The starting design is a nanobody that sits against the bacterial heat shock protein HspQ, mainly through its CDR3 loop.

Target sequence: MTAATRFSVGELVHHRKFGYRGVIVGVDPVFAGSDEWYEAVARSRPPRDQPWYHVLVDGDTHSTYVAERHLEADTSGVQIEHPDLGRYFDRFVNGRYGRGTGSRIH

Starting binder: QVQLVESGGGMVQPGGSLRLSCAASGFTYEGDMESWVRRAPGKGPEWVSDIIVEDGKAYYADSVKGRFTISRDNAKNTLYLQMNSLKPEDTALYYCVKTFLPNDIIYLSWGQGTQVTVSS

This is the structural model for those sequences.
């Protein structure tokens, strides 16, 4: 049984603690990395049995991999800037990024 | 700003070998971990191999263990993946990923990917 996810691809979010904005480009219902990866990189030890997201960071060239508990919906309706946006989306409608044919991008 | 560029992909017969390279250019951070991630047609990403930059300790997905070897050339800041005994199921777009942790945030830089096709 997969955990329910709060966010889907194309949604704007912001990080609760660090305040950065971004757009969801990938959704894992549970942490999808290896044990070794988690031990090396997940220093705050977020729950592995909850959803984790790939996020393109507004104003940056990087993405983040982040546990659901760290994210909130961003309702500003303001587009983000990221060089990889066009790899995932071709439109922005009603505060949400999308692709015209509904193609999966992650 | 870091740009990662993969190379070394191509077409190869089952049982063959390829060596992938990933070069970083521009303003590069010292990463904490570097990885190869592949995406087969119609499937989600699979983390194939990781290497910890500090000590060179490597990890492999079960699907490639014994066949693939990850390594770095620290002088060139270049990541490699030696792929031996290739199988059709290894066909995928292979991405170089650099992970760094300036704080509690897990930052990733992704390359554009290099295509590997294994078919007779």
């Amino acid at each position: 049984m997969t955990a329910a996810t709060r966010f889907s691809v194309g949604e704007l979010v912001h990080h609760r603690k660090f305040g950065y904005r971004g757009v969801i480009v990938g959704v894992d219902p549970v942490f999808a990395g290896s044990d070794e990866w988690y031990e090396a990189v997940a220093r705050s030890r977020p729950p592995r049995d909850q959803p984790w997201y790939h996020v393109l960071v507004d104003g940056d060239t990087h993405s983040t991999y982040v546990a659901e508990r760290h994210l909130e919906a961003d309702t500003s309706g303001v587009q983000i800037e990221h060089p990889d946006l066009g790899r995932y989306f071709d439109r922005f409608v009603n505060g949400r990024y999308g692709r015209g044919t509904g193609s999966r991008i992650h | 700003q870091v740009q990662l560029v993969e190379s070394g992909g191509g077409m190869v017969q089952p049982g063959g070998s390829l060596r992938l390279s990933c070069a970083a250019s521009g303003f590069t951070y010292e990463g904490d971990m570097e990885s190869w991630v592949r995406r087969a047609p119609g499937k989600g990403p699979e983390w194939v191999s990781d290497i910890i930059v500090e000590d060179g300790k490597a990890y492999y997905a079960d699907s490639v263990k014994g066949r693939f070897t990850i390594s770095r050339d620290n002088a060139k800041n270049t990541l490699y993946l030696q792929m031996n005994s290739l199988k059709p199921e290894d066909t995928a777009l292979y991405y170089c990923v650099k992970t760094f942790l300036p704080n509690d945030i897990i930052y990733l830089s992704w390359g554009q990917g290099t295509q590997v096709t294994v078919s007779s």

Binder I106 and L108 form backbone hydrogen bonds with target strand residues Y65 and S63, while binder M33, W47 and Y59 lean on the target helix carrying E36 and W37. Every structure here is computed, and every binding outcome is inferred from those models rather than measured.

## Variant 1

Problem: What follows from the binder mutations D32V in CDR1 and L101I, P102R and N103I in CDR3?

Solution: Predicted binding is stronger, and this becomes the current lead. I101 keeps target V41 but loses R43, and I103 still meets target F18. These small shifts do not explain the gain.

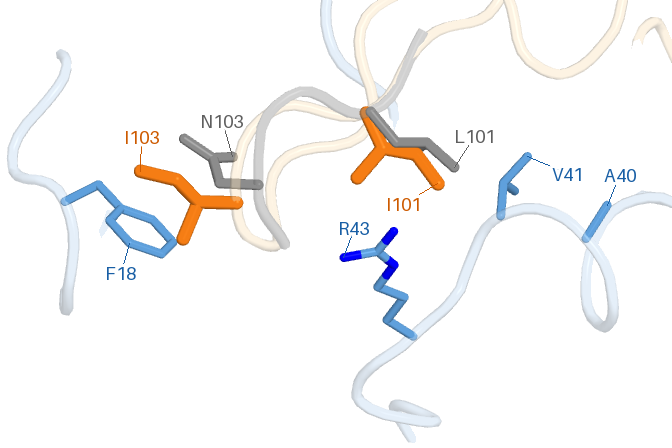
L101I and N103I near target F18, V41 and R43, with old side chains gray, new ones orange and target residues blue. Throughout, dashed lines are the polar contacts of just the one model drawn; only those that persist from model to model count as bonds in the text.

## Variant 2

Problem: What do I52F, I103D and I106P do?

Solution: The variant is predicted to bind far more tightly and becomes the current lead. In CDR2, F52 reaches target E36 and A40, where isoleucine had no lasting contact. P106 keeps target V41 but gives up W37, A42 and the Y65 bond, while D103 only grazes target F18. Better helix coverage and a stiffer loop may both contribute.

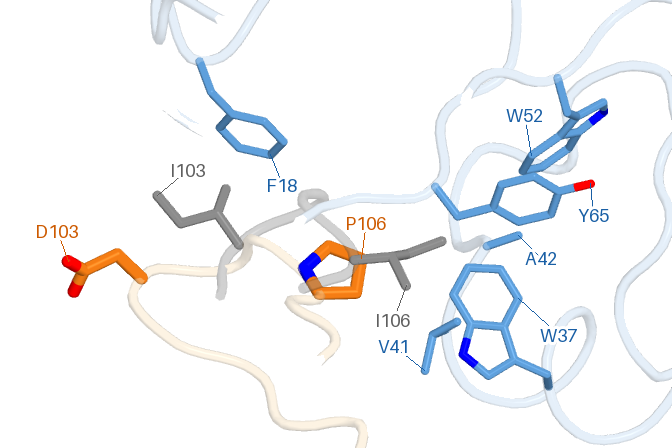
I106P and I103D near target F18, V41 and Y65.

## Variant 3

Problem: How do I101Y, D104I and L108T fare?

Solution: Predicted binding is weaker. Y101 gains hydrogen bonds to target V41 and R43, but I104 loses the salt bridge to R43 and T108 leaves target T64. The losses apparently weigh more.

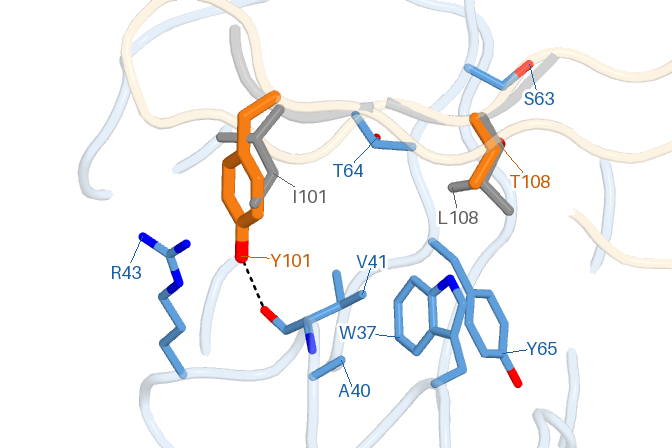
L108T and I101Y near target V41, R43 and T64.

## Variant 4

Problem: What about G31S, V32I and Y107G?

Solution: The prediction is about level, so the current lead stays. Positions 31 and 32 hardly engage the target. G107 gives up tyrosine's packing against target V57, H62 and T64, and the contacts leave this tolerance unexplained.

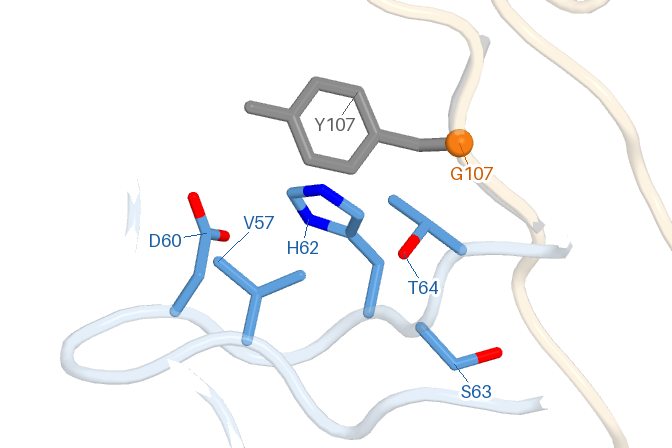
Y107G near target V57, H62 and T64.

## Variant 5

Problem: What happens when Y59K, L108K and S109D add charges?

Solution: The variant comes out behind in the prediction. K59 forms a salt bridge with target E36, but binder W47 loses target A32, G33 and W37. Placing charged K108 against target W37 and Y65 may also cost it favorable contact with water.

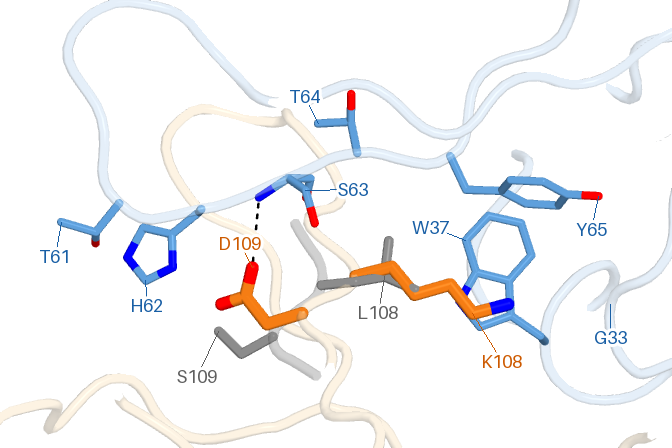
L108K and S109D near target W37, H62 and Y65.

## Variant 6

Problem: Where do M33S, G56D and K57T take the design?

Solution: It is predicted to bind more weakly. Methionine lies against target E36 and W37, whereas the shorter serine only brushes W37. That is the likeliest cause, since positions 56 and 57 make no lasting contact.

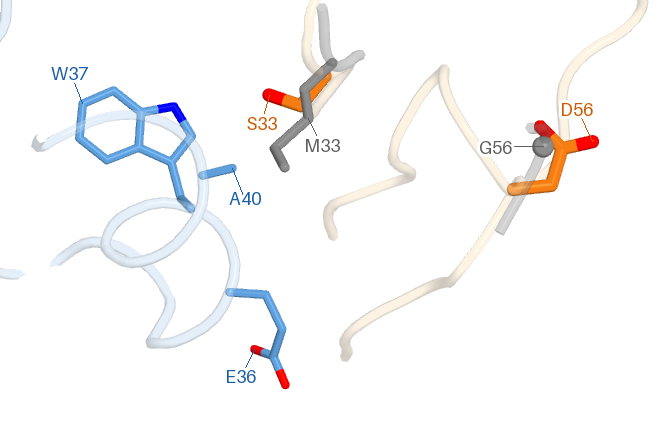
M33S and G56D, with target E36, W37 and A40.

## Variant 7

Problem: What if F52I, I101L, R102P and P106I restore starting residues?

Solution: Predicted binding is much weaker. L101 and I106 recover their old contacts, including the bond to target Y65. However, I52 loses the packing on target E36 and A40, and P102 loses arginine's salt bridge to target D60, apparently a poor exchange.

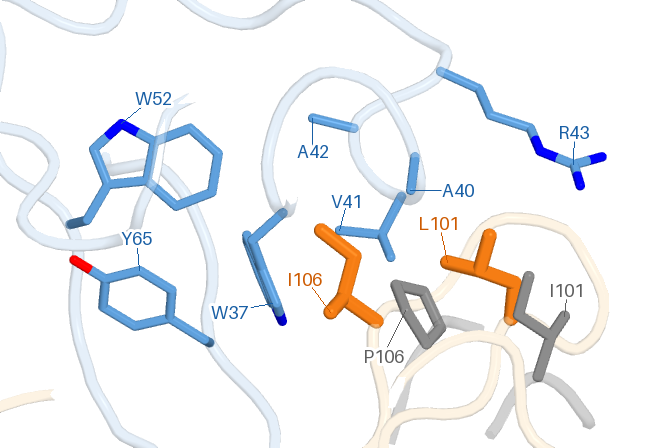
P106I and I101L near target V41, R43 and Y65.

## Variant 8

Problem: How does the design respond to T99N, I101Q and D104I?

Solution: It falls far behind in the prediction, with no reliable placement on the target. In the current lead, T99 hydrogen-bonds to target W37 and D104 pairs with target R43, so disturbing both may be responsible.

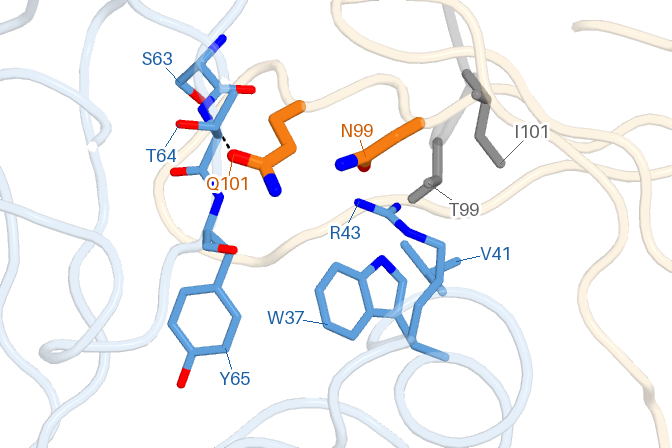
T99N and I101Q, with target W37, V41 and R43.

## Variant 9

Problem: What comes of F100T, I101D and L108E?

Solution: Predicted binding is far weaker. D101 pairs with target R43 and E108 hydrogen-bonds to target W37, but the packing of F100 on target H62 and L108 on target T64 disappears. The polar links seem unable to replace it.

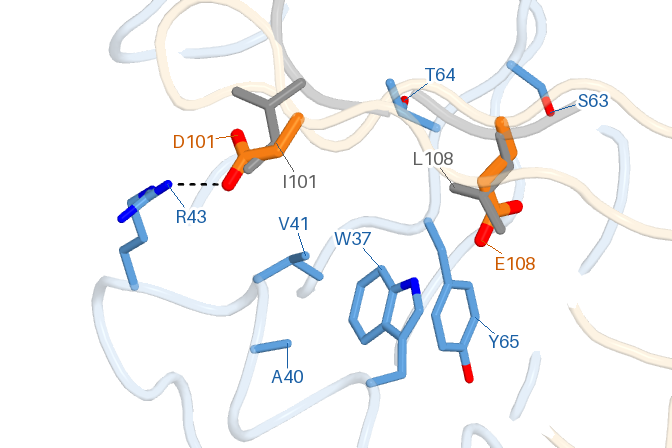
L108E and I101D near target W37, R43 and T64.

## Variant 10

Problem: And G31S, G56D and D103N?

Solution: Predicted binding is essentially unchanged, and the current lead is kept. Positions 31 and 56 stay off the target, and either side chain at 103 merely skims target F18.

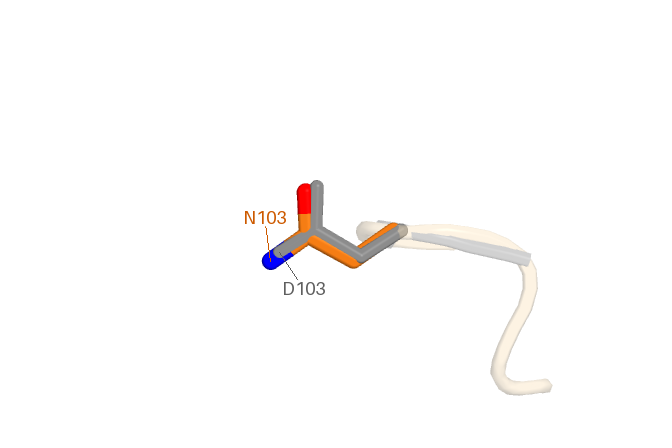
D103N, with no target residue near enough to draw.

## Variant 11

Problem: How do the rings of Y59H, T99F and F100H compare?

Solution: The variant is predicted to bind much more weakly. H59 and H100 retain their respective target partners, E36 and H62. F99 trades the hydrogen bond to target W37 for packing on A40 and V41, suggesting that threonine's small, polar side chain fits better.

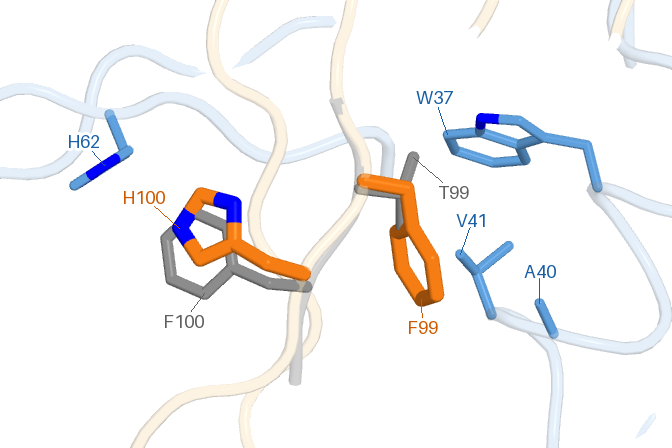
T99F and F100H near target W37, V41 and H62.

## Variant 12

Problem: What is the effect of M33N, Y59H, T99V and L108H?

Solution: The variant comes out far behind in the prediction. N33 and V99 scarcely reach target W37, and H108 meets it but leaves target T64. Valine resembles threonine without the hydroxyl, so the missing hydrogen bond may share the blame.

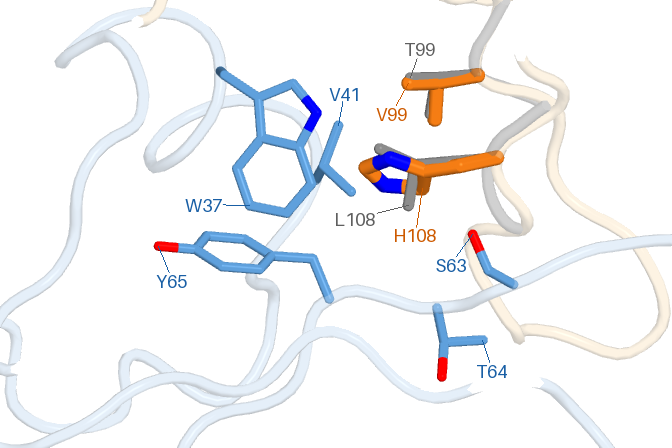
L108H and T99V near target W37, V41 and T64.

## Variant 13

Problem: What should we expect from M33F, R102P and D104S?

Solution: Predicted binding is much weaker, and the model finds no convincing arrangement. The salt bridges to target D60 and R43 both lose their binder partners, a plausible cause.

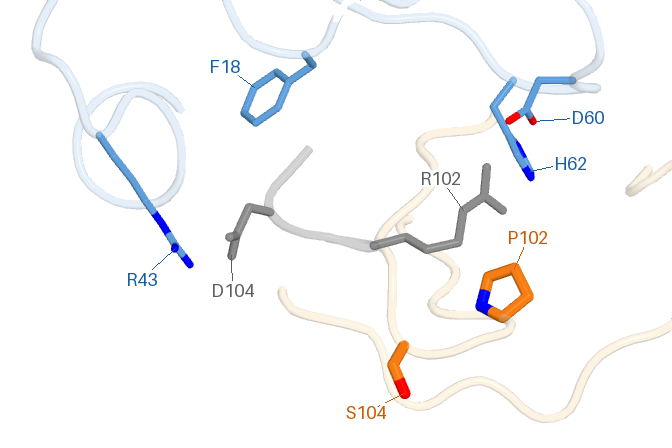
D104S and R102P overlaid on the current lead's pose, near target F18, R43 and D60.

## Variant 14

Problem: What if M33F comes with R102I and D103G instead?

Solution: Predicted binding is again far weaker. F33 keeps methionine's contacts and adds target A40, but binder F52 loses target E36, perhaps through crowding. Uncharged I102 also forfeits the salt bridge to target D60.

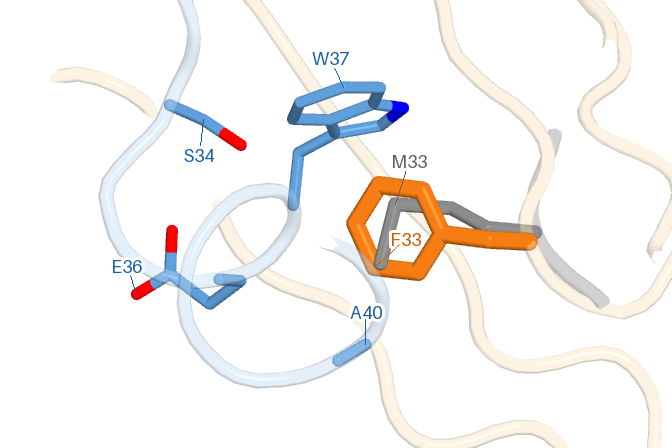
M33F near target E36, W37 and A40.

## Variant 15

Problem: How do Y59R, D103R and D104Y change things?

Solution: The variant is predicted to bind more weakly. R59 gains a salt bridge to target E36, while Y104 keeps target F18 but loses the bridge to R43. The two charge pairs may not be interchangeable.

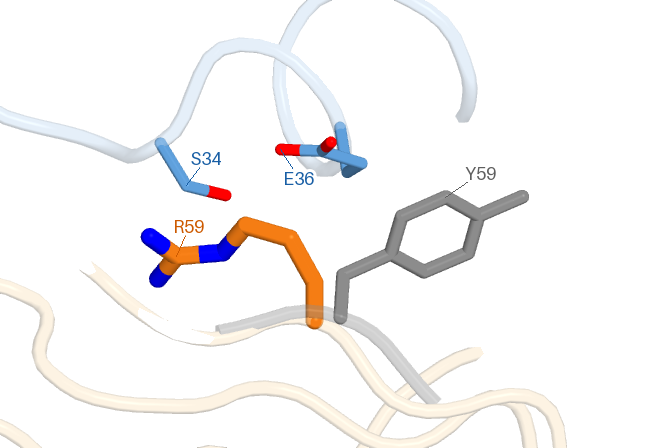
Y59R near target S34 and E36.

## Variant 16

Problem: What do I101L, D103N and P106I do with F52 retained?

Solution: The variant lands far behind in the prediction. All three regain contacts, including I106's bond to target Y65, yet binder M33 loses target E36 and binder W47 loses target A32 and G33. Proline may help seat the whole binder, though no variant isolates it.

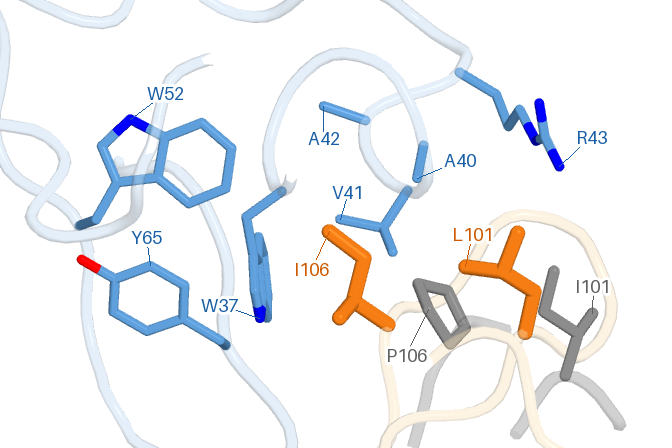
P106I and I101L beside target W37, V41, R43 and Y65.

## Variant 17

Problem: Where do F27Y, F100I, P106L and S109T leave the design?

Solution: Predicted binding is far weaker, with no trustworthy pose to inspect. In the current lead, F100 and S109 hold target H62 and P106 rests on target V41; disruption at either site could contribute.

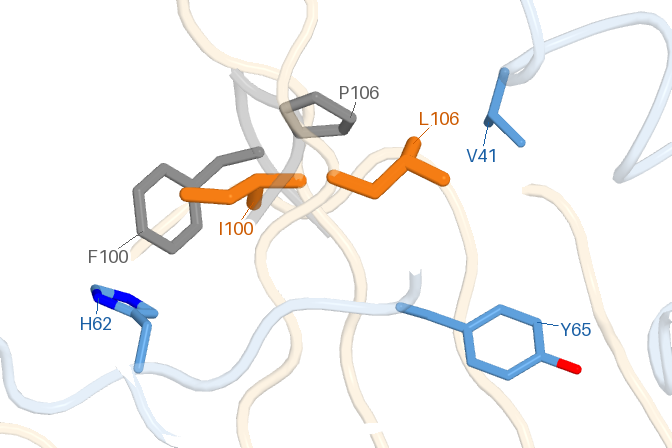
P106L and F100I, with target V41, H62 and Y65.

## Variant 18

Problem: What results from Y59I, L108P and S109G?

Solution: The variant is predicted to bind far more weakly, and its placement is uncertain. Proline lacks a backbone NH, so it may break the pairing with target S63 that survives every other substitution tried at 108.

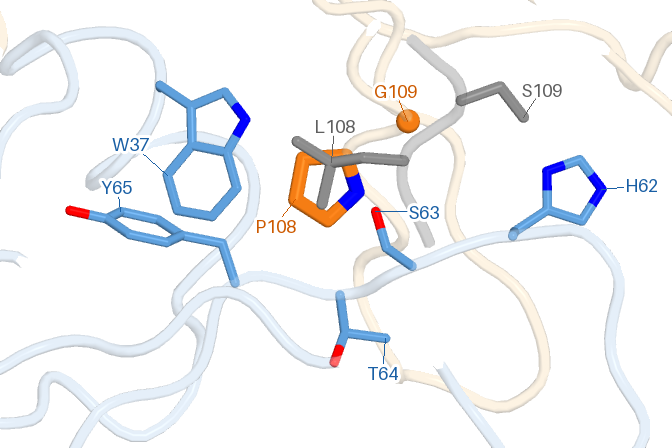
L108P and S109G, with target H62, S63 and T64.

## Variant 19

Problem: How do F100L, I105F and Y107Q turn out?

Solution: Predicted binding is much weaker. F105 keeps target F18 and Y20, but L100 hardly reaches target H62 and Q107 loses target V57 and T64. Since an earlier variant tolerates glycine at 107, suspicion falls on the lost ring at 100 or the added bulk at 105.

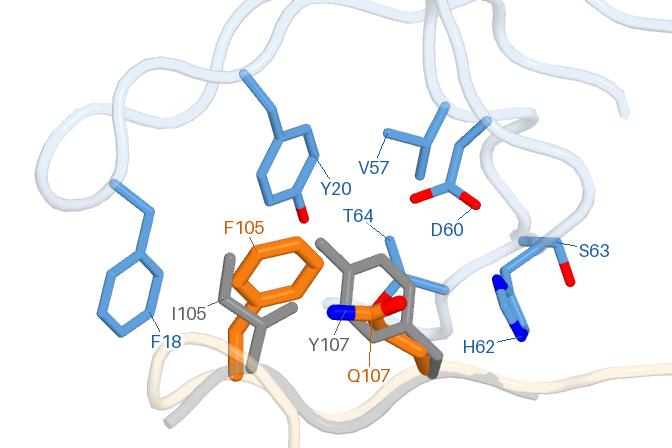
Y107Q and I105F near target F18, Y20, V57 and H62.

## What HspQ asks of a binder

The best design overall is variant 2, predicted to bind far more tightly than the start. It carries D32V, I52F, L101I, P102R, N103D and I106P.

Final binder: QVQLVESGGGMVQPGGSLRLSCAASGFTYEGVMESWVRRAPGKGPEWVSDIFVEDGKAYYADSVKGRFTISRDNAKNTLYLQMNSLKPEDTALYYCVKTFIRDDIPYLSWGQGTQVTVSS

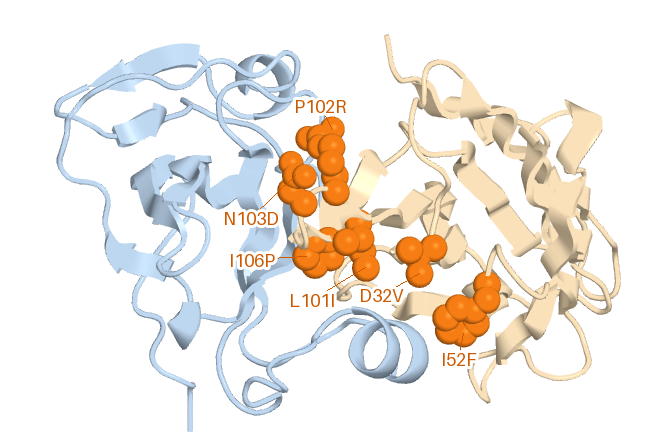
The final complex, with the target pale blue, the binder pale orange and side chains changed from the start as orange spheres.

Against the target helix from E36 to V41, the predictions favor a binder with flexible, nonpolar M33, aromatic W47, F52 and Y59, a small hydrogen-bonding T99 and rigid P106. Nearby, they favor aromatic F100 on target H62, nonpolar I105 on target F18 and Y20, and leucine at 108 with its backbone paired to target S63. The preferred charges are positive R102 facing target D60 and negative D104 facing target R43.

Binder positions 31, 32, 56, 103 and 107 tolerate some changes. The predictions disfavor removing those salt bridges, shortening M33, placing proline at 108 or trading packing for extra polar contacts. Because mutations always come in groups here, each preference remains an inference.